# Side-chain replacements in a minibinder for a WXG100 protein

The target is a WXG100 family protein, one of the small helical proteins exported by bacterial type VII secretion systems. Its site runs along several helices, with hydrophobic side chains bordered by polar and charged ones.

Target sequence: MADTGQRRADHAKGLGGVSSLESARNSVEKIQDNVAQIAARSGVGGDEGQALLKLFRSWTGESQKVVVQISKMINALQENVDSANRLAQENRDLTEVLNSKTSQGVFEALR

The binder is a helical minibinder of 89 residues.

Starting sequence: DFEELSERFTEKEKELLLKAADQIEDFSPEAAERSRIIAEINEEPNRSFFKRVKDRADAGSEVFKKIAKELEEVLKEQIEEFDELLEAN

Predicted starting complex, target first:
């Protein structure tokens, strides 16, 4: 007989994990939006404007890919074995790209 | 202090993803693994971004000084949310 109390505690921890992931996603999206609004109001020009646009574009691109991956994790937590198998395959690919030591390389693989 | 807040935010966001991985391990080991990978991957872009904002603001850029000041309020709010979530678990 499985320990039903332990399984309920594990399930409750899983729901807390979804809430934590949703909060991280909200934080990433909020900062993206705030930086975009700040950049839009700044009156971009010259070398400072080019530096801002390059920095913002690079970070926002990486940040949005994280948002997408957090959403995939949330969906997998709410789905069946087929989703778990799909994640396992993708995680193997991610690990190999992570070993290439660039975050851009990892996000390219996630496409 | 922008540098302190940006570092705390980056660390708290990583901690939240790692804690989520621990919480979901028995339910979905695959999602837990992905959360740990993302926690590691996301740290560097965040720190690089905030450092570059700080460096340009310190060098005298008024655009980046404004960005840093406005980001401080957003970071402070998000750190408080992360602290609440980390304490609740």
């Amino acid at each position: 007989m499985a320990d039903t109390g332990q399984r309920r505690a594990d399930h409750a921890k899983g729901l807390g994990g979804v809430s934590s992931l949703e909060s991280a996603r909200n934080s990433v999206e909020k900062i993206q939006d705030n930086v975009a609004q700040i950049a839009a109001r700044s009156g971009v020009g010259g070398d400072e404007g080019q530096a801002l646009l390059k920095l913002f574009r690079s970070w926002t691109g990486e940040s949005q890919k994280v948002v997408v991956q957090i959403s995939k994790m949330i969906n997998a937590l709410q789905e069946n074995v087929d989703s778990a198998n799909r994640l396992a395959q993708e995680n193997r690919d991610l690990t190999e790209v992570l070993n290439s030591k660039t975050s851009q390389g990892v996000f390219e693989a996630l496409r | 202090d922008f540098e302190e807040l940006s570092e705390r935010f980056t660390e708290k966001e990583k901690e939240l993803l790692l804690k989520a991985a621990d919480q979901i391990e028995d339910f979905s080991p695959e999602a837990a693994e992905r959360s740990r990978i993302i926690a590691e991957i996301n740290e560097e872009p965040n720190r690089s971004f905030f450092k570059r904002v700080k460096d340009r603001a310190d060098a005298g850029s008024e655009v980046f000084k404004k960005i840093a000041k406005e980001l401080e309020e957003v970071l402070k709010e998000q750190i408080e949310e992360f602290d609440e979530l980390l304490e609740a678990n």

All structures and binding effects here are computed rather than measured, and they may be mistaken. Each step makes a replacement in the working design, the best variant so far, and is judged against it.

## Step 1: p.Glu70Met

Is the p.Glu70Met variant predicted to be a gain, a loss, or neutral for binding?

Result: Neutral. Binder Glu70, in helix 3, rests against target Ile38 and forms a salt bridge with target Arg41. Methionine keeps the nonpolar contact and gives up the charge pair, which therefore seems dispensable here. The working design keeps glutamate.

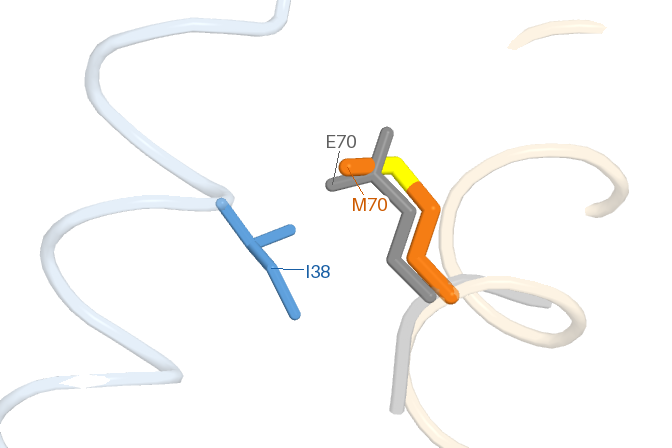
The p.Glu70Met replacement is shown with the old binder laid onto the new pose, the old side chain gray, the new one orange and target Ile38 blue. Throughout, dashed lines are the polar contacts of just the one model drawn; the text goes by what most predictions agree on, which may be fewer bonds.

## Step 2: p.Ile38Ser

Would the p.Ile38Ser variant be expected to lose grip on the target?

Result: Yes, its predicted grip loosens. Binder Ile38, in helix 2, sits against target Val66 and Gln69, whereas serine only grazes these and Met73. A small polar side chain probably leaves this largely nonpolar patch poorly covered. Isoleucine stays.

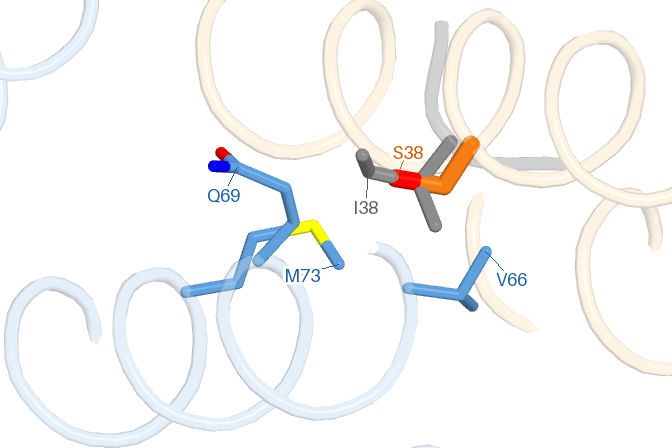
The p.Ile38Ser replacement appears with target Val66, Gln69 and Met73.

## Step 3: p.Glu33Tyr

What is the expected affinity change for the p.Glu33Tyr variant?

Result: None to speak of. Binder Glu33, in helix 2, hardly reaches target Asn91 and Thr95. Tyrosine leans on the first and hydrogen-bonds to the second, but these polar groups may be equally well served by water. The replacement is not kept.

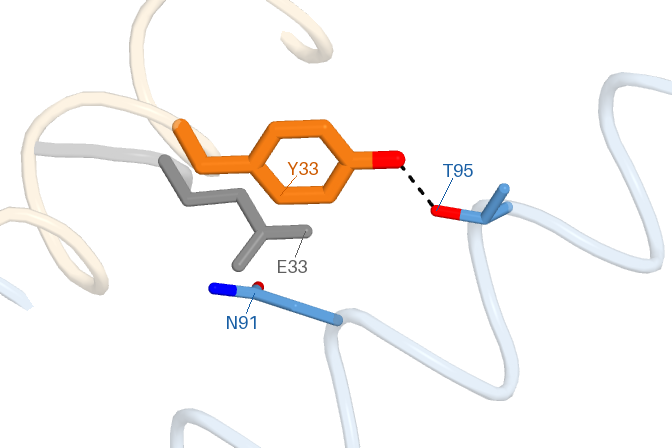
Target Asn91 and Thr95 are drawn beside p.Glu33Tyr.

## Step 4: p.Phe9Ser

How should p.Phe9Ser be labelled for predicted binding: gain, loss, or neutral?

Result: Neutral. Binder Phe9, in helix 1, lies against target Ile31, which serine only brushes. Elsewhere, binder Ala20 meets target Ser20 and binder Arg56 pairs with target Glu48, perhaps offsetting the missing ring. Phenylalanine is retained.

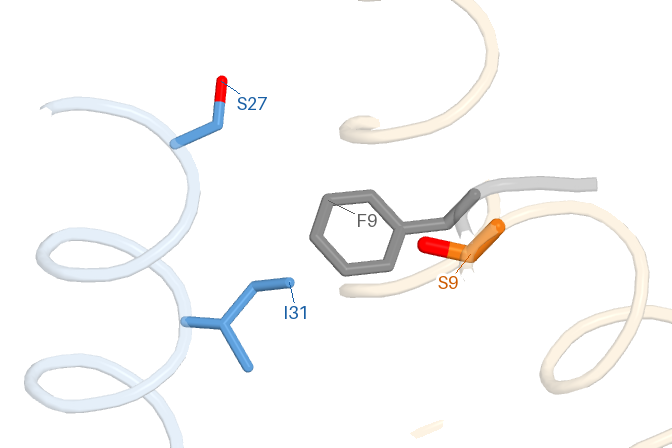
The p.Phe9Ser replacement is shown with target Ser27 and Ile31.

## Step 5: p.Ile67Ala

If the p.Ile67Ala variant were made, would its modelled grip weaken?

Result: No, its grip is predicted to tighten. Binder Ile67, in helix 3, presses on target Ile38 and Leu52, while alanine only skims that surface. Other binder residues gain contacts: Val53 with target Phe56, Val63 with target Leu52, and Arg56 through a salt bridge with target Glu48. Removing bulk may let the neighbouring helices settle more closely onto the target. This variant becomes the working design.

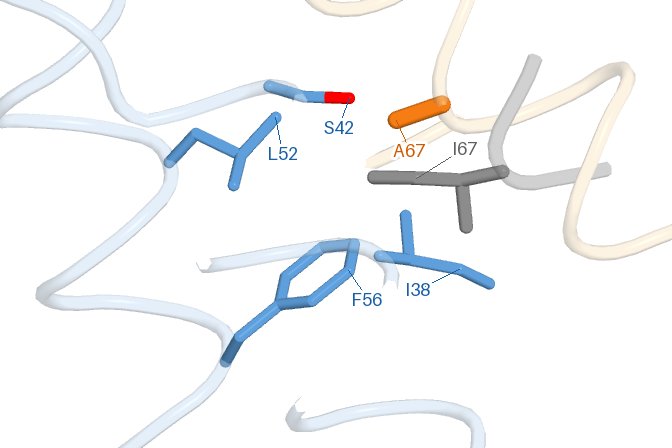
Target Ile38, Ser42, Leu52 and Phe56 are drawn around p.Ile67Ala.

## Step 6: p.Gln23Glu

What affinity change is predicted for the p.Gln23Glu variant?

Result: Essentially none. In the working design, Gln23 of binder helix 1 touches target Gly17 and hydrogen-bonds to target Ser20. Glutamate loses the glycine contact but keeps the hydrogen bond, as suits an acceptor of similar shape. Glutamine stays.

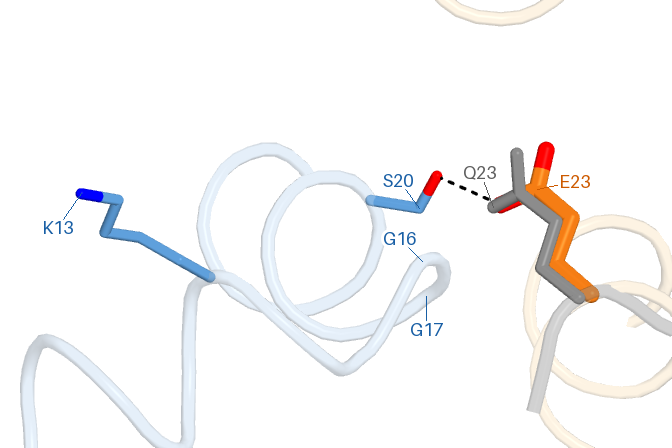
The p.Gln23Glu replacement appears with target Lys13, Gly16, Gly17 and Ser20.

## Step 7: p.Leu71Trp

Does p.Leu71Trp count as a gain, a loss, or neutral in computed binding?

Result: A large loss. Binder Leu71, in helix 3, contacts target Ile38, and tryptophan also reaches target Val35 and Leu52. However, binder Phe49 and Val53 both part from target Phe56, and binder Gln78 loses its hydrogen bond to target Ser27. The bulky indole probably wedges the surfaces apart, so leucine remains.

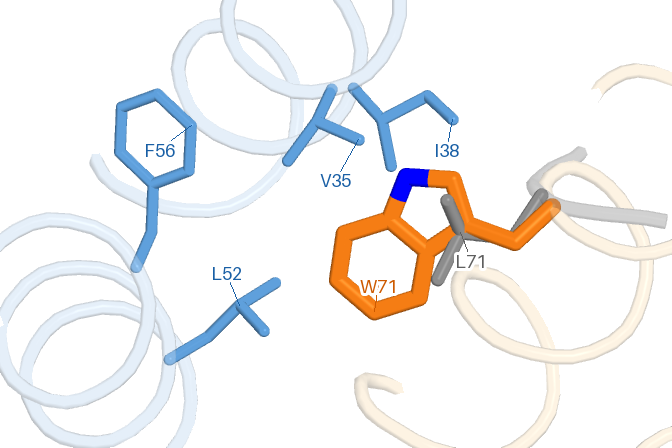
Target Val35, Ile38, Leu52 and Phe56 are shown with p.Leu71Trp.

## Step 8: p.Glu33Gln

Is the p.Glu33Gln variant predicted to lose grip on the target?

Result: No, its modelled grip stays about the same. Binder Glu33 now rests against target Asn91, and glutamine does likewise. Together with the tyrosine variant, this suggests that the position has little need for a charge. The working design is unchanged.

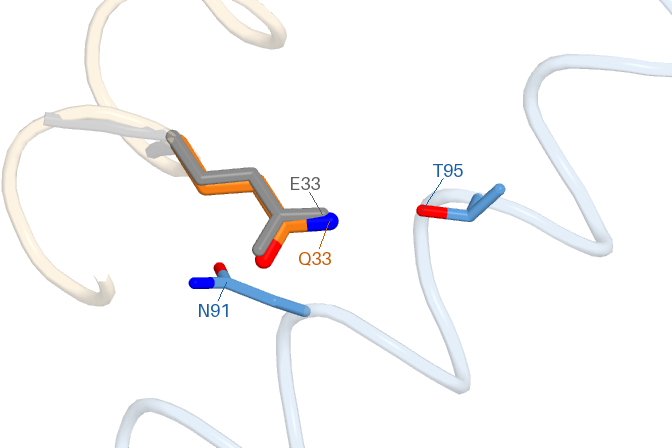
The p.Glu33Gln replacement is drawn with target Asn91 and Thr95.

## Step 9: p.Leu71Ser

How is affinity expected to change for the p.Leu71Ser variant?

Result: It decreases. Serine at binder position 71 scarcely reaches target Ile38, the hydrophobic partner of leucine. Since tryptophan also fares poorly, the position seems to need a medium-sized nonpolar side chain. Leucine is kept.

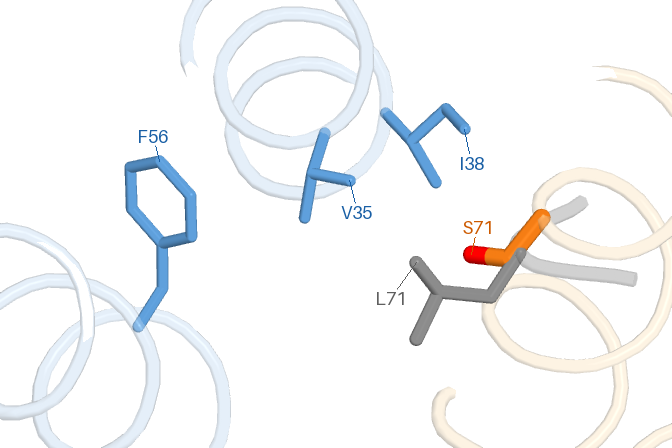
Target Val35, Ile38 and Phe56 appear beside p.Leu71Ser.

## Step 10: p.Phe49Ile

Is p.Phe49Ile a predicted gain, a loss, or neutral with respect to binding?

Result: Loss. Binder Phe49, in helix 2, nestles among target Leu55, Phe56 and Trp59. Isoleucine meets the same residues, so the partners alone do not explain the outcome. A flat ring may fit these aromatic neighbours better, and the lost hydrogen bond between binder Arg34 and target Asn91 hints at a wider shift. Phenylalanine stays.

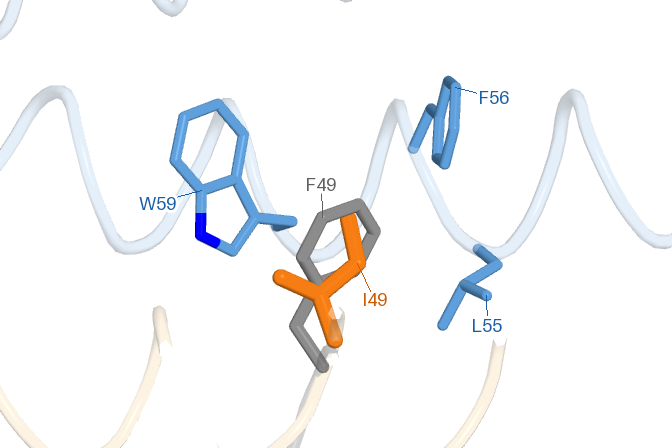
The p.Phe49Ile replacement is shown with target Leu55, Phe56 and Trp59.

## Step 11: p.Ser28Asn

If the p.Ser28Asn variant were made, would its predicted grip loosen?

Result: No, it is expected to hold about as well. Binder Ser28 lies in a loop, just within reach of target Leu77. Asparagine makes fuller contact, but hydrogen bonds elsewhere to target Asn91 and Ser27 disappear, possibly cancelling any benefit. Serine is retained.

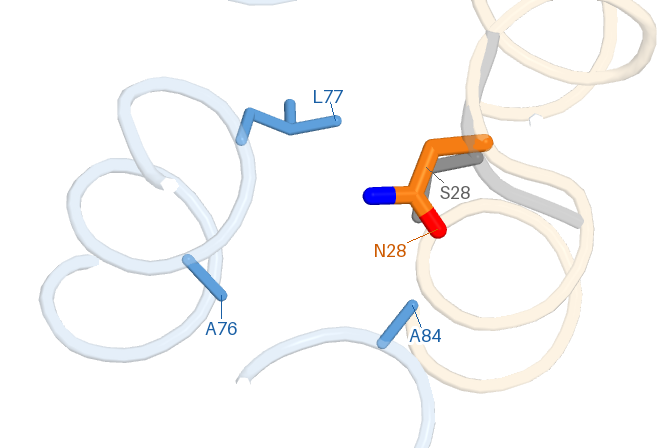
Target Ala76, Leu77 and Ala84 are drawn with p.Ser28Asn.

## Step 12: p.Phe64Leu

What is the expected affinity change for the p.Phe64Leu variant?

Result: A decrease. Binder Phe64, in helix 3, spans target Ala51, Leu52 and Leu55, of which leucine keeps only Leu52. Hydrophobic character alone appears insufficient without the breadth of the ring. The working design keeps phenylalanine.

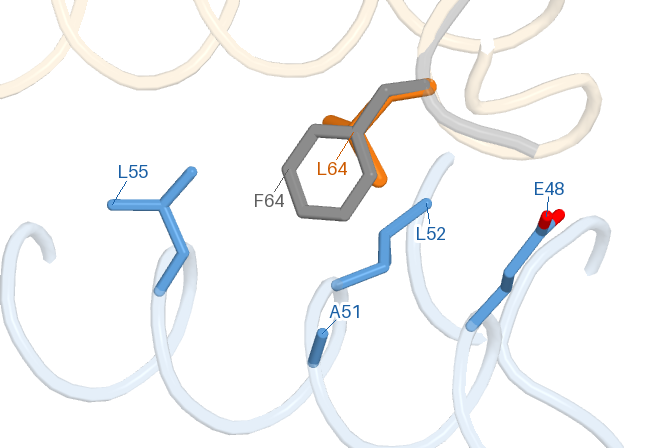
The p.Phe64Leu replacement appears with target Glu48, Ala51, Leu52 and Leu55.

## Step 13: p.Val74Ala

Which label fits the modelled binding of p.Val74Ala: gain, loss, or neutral?

Result: Neutral. Binder Val74, in helix 3, touches target Ile31 and Asn34, and alanine keeps only the latter. As in step 4, contact with target Ile31 seems to matter little. Valine stays.

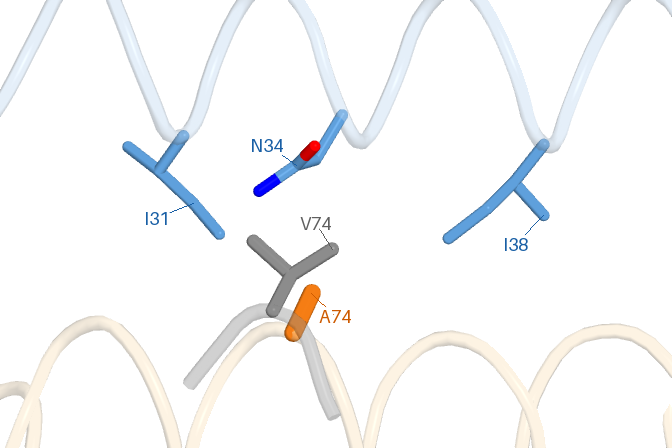
Target Ile31, Asn34 and Ile38 are shown beside p.Val74Ala.

## Step 14: p.Arg34Ile

Would the p.Arg34Ile variant be expected to lose grip on the target?

Result: Yes, its predicted grip loosens greatly. Binder Arg34, in helix 2, hydrogen-bonds to target Gln69 and Asn91, forms a salt bridge with target Glu90, and lies along target Met73 and Leu87. The variant cannot be placed reliably on the target, so its contacts are unknown. Isoleucine lacks both the reach and the charged tip of arginine, which probably explains the drop. Arginine remains.

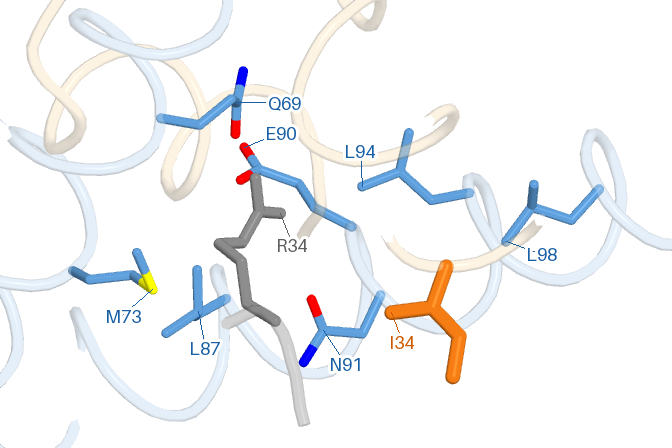
The p.Arg34Ile variant is laid onto the earlier design's pose, with target residues including Gln69, Met73, Leu87, Glu90 and Asn91.

## Step 15: p.Glu70Val

What affinity change is computed for the p.Glu70Val variant?

Result: A decrease. Valine at binder position 70 keeps the contact with target Ile38 and loses the salt bridge to target Arg41. Methionine does the same without penalty in step 1, so the charge pair is unlikely to be the whole reason. Valine branches close to the backbone and may suit the helix less well, though the working design also differs now at position 67. Glutamate stays.

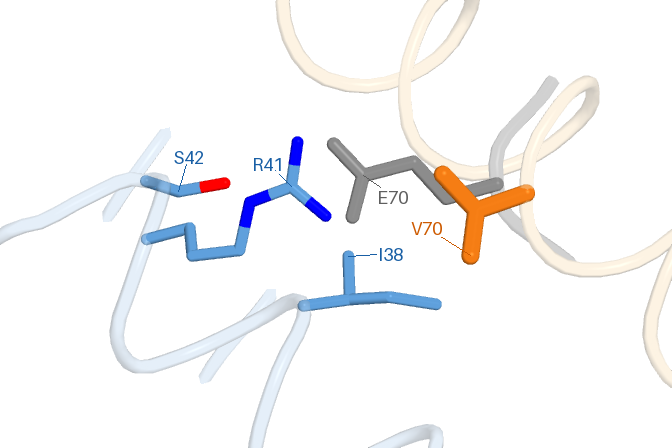
The p.Glu70Val replacement is drawn with target Ile38, Arg41 and Ser42.

## Step 16: p.Pro45Ile

Is the p.Pro45Ile variant a gain, a loss, or neutral in predicted binding?

Result: Gain. Binder Pro45, in helix 2, makes only glancing contact with target Trp59 and Glu62. Isoleucine settles against target Glu62 and Phe107. It probably helps by covering more nonpolar surface, and it also restores a backbone NH that may steady the helix. The replacement joins p.Ile67Ala in the working design.

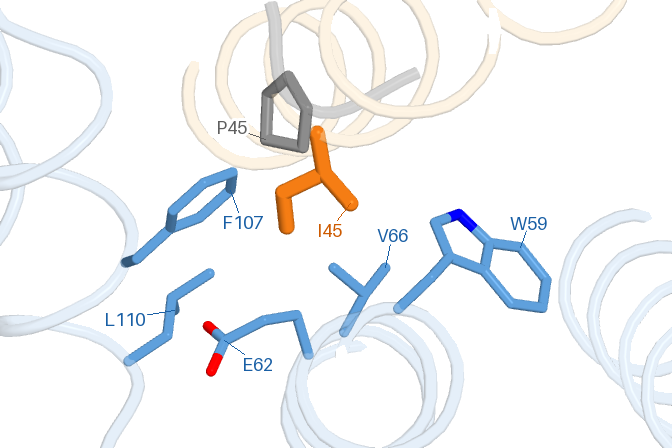
Target Trp59, Glu62, Val66, Phe107 and Leu110 appear around p.Pro45Ile.

## Step 17: p.Ile38Leu

If the p.Ile38Leu variant were made, would its computed grip weaken?

Result: No, its predicted grip is about the same. Binder Ile38 now contacts target Gln69 and Met73, while leucine meets target Gln69 and Ile70. Set beside the serine variant, this suggests that hydrophobic bulk matters more here than exact shape. Isoleucine is kept.

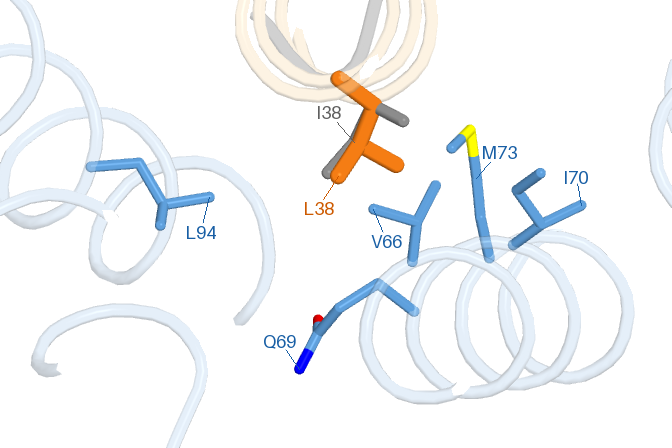
The p.Ile38Leu replacement is shown with target Val66, Gln69, Ile70, Met73 and Leu94.

## The best design

The best variant overall is p.Pro45Ile/p.Ile67Ala, whose predicted binding ranks far above that of the start and whose interface is modelled with confidence.

Final sequence: DFEELSERFTEKEKELLLKAADQIEDFSPEAAERSRIIAEINEEINRSFFKRVKDRADAGSEVFKKAAKELEEVLKEQIEEFDELLEAN

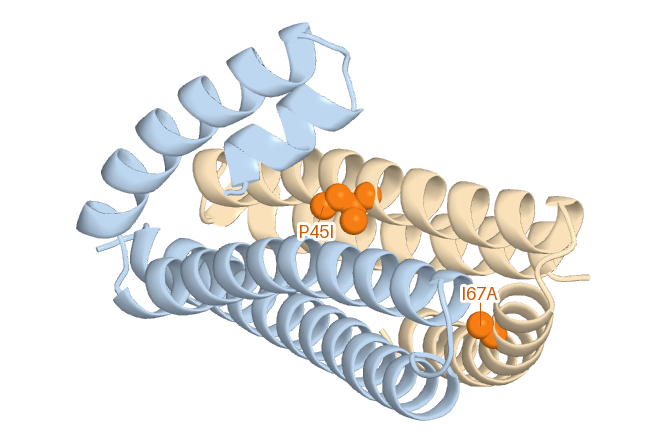
The whole final complex shows the target in pale blue and the binder in pale orange, with the side chains of p.Pro45Ile/p.Ile67Ala as orange spheres.

## What this target wants from a binder

The predictions favor an interface carried by binder helices 2 and 3. Binder Arg34 supplies a long, positively charged side chain for target Gln69, Glu90 and Asn91. Aromatic rings at binder positions 49 and 64 cover the hydrophobic stretch from target Ala51 to Trp59. Medium-sized aliphatic side chains suit binder positions 38, 45 and 71, while a small one at 67 appears to let its neighbours engage.

The predictions argue against serine at binder positions 38 and 71, tryptophan at 71, valine at 70, proline at 45, and trading Arg34, Phe49 or Phe64 for a smaller aliphatic residue. Binder positions 9, 23, 28, 33 and 74 tolerate the replacements tried. Added contacts at one position do not assure better predicted binding, so each side chain is best judged by how the whole interface fits around it.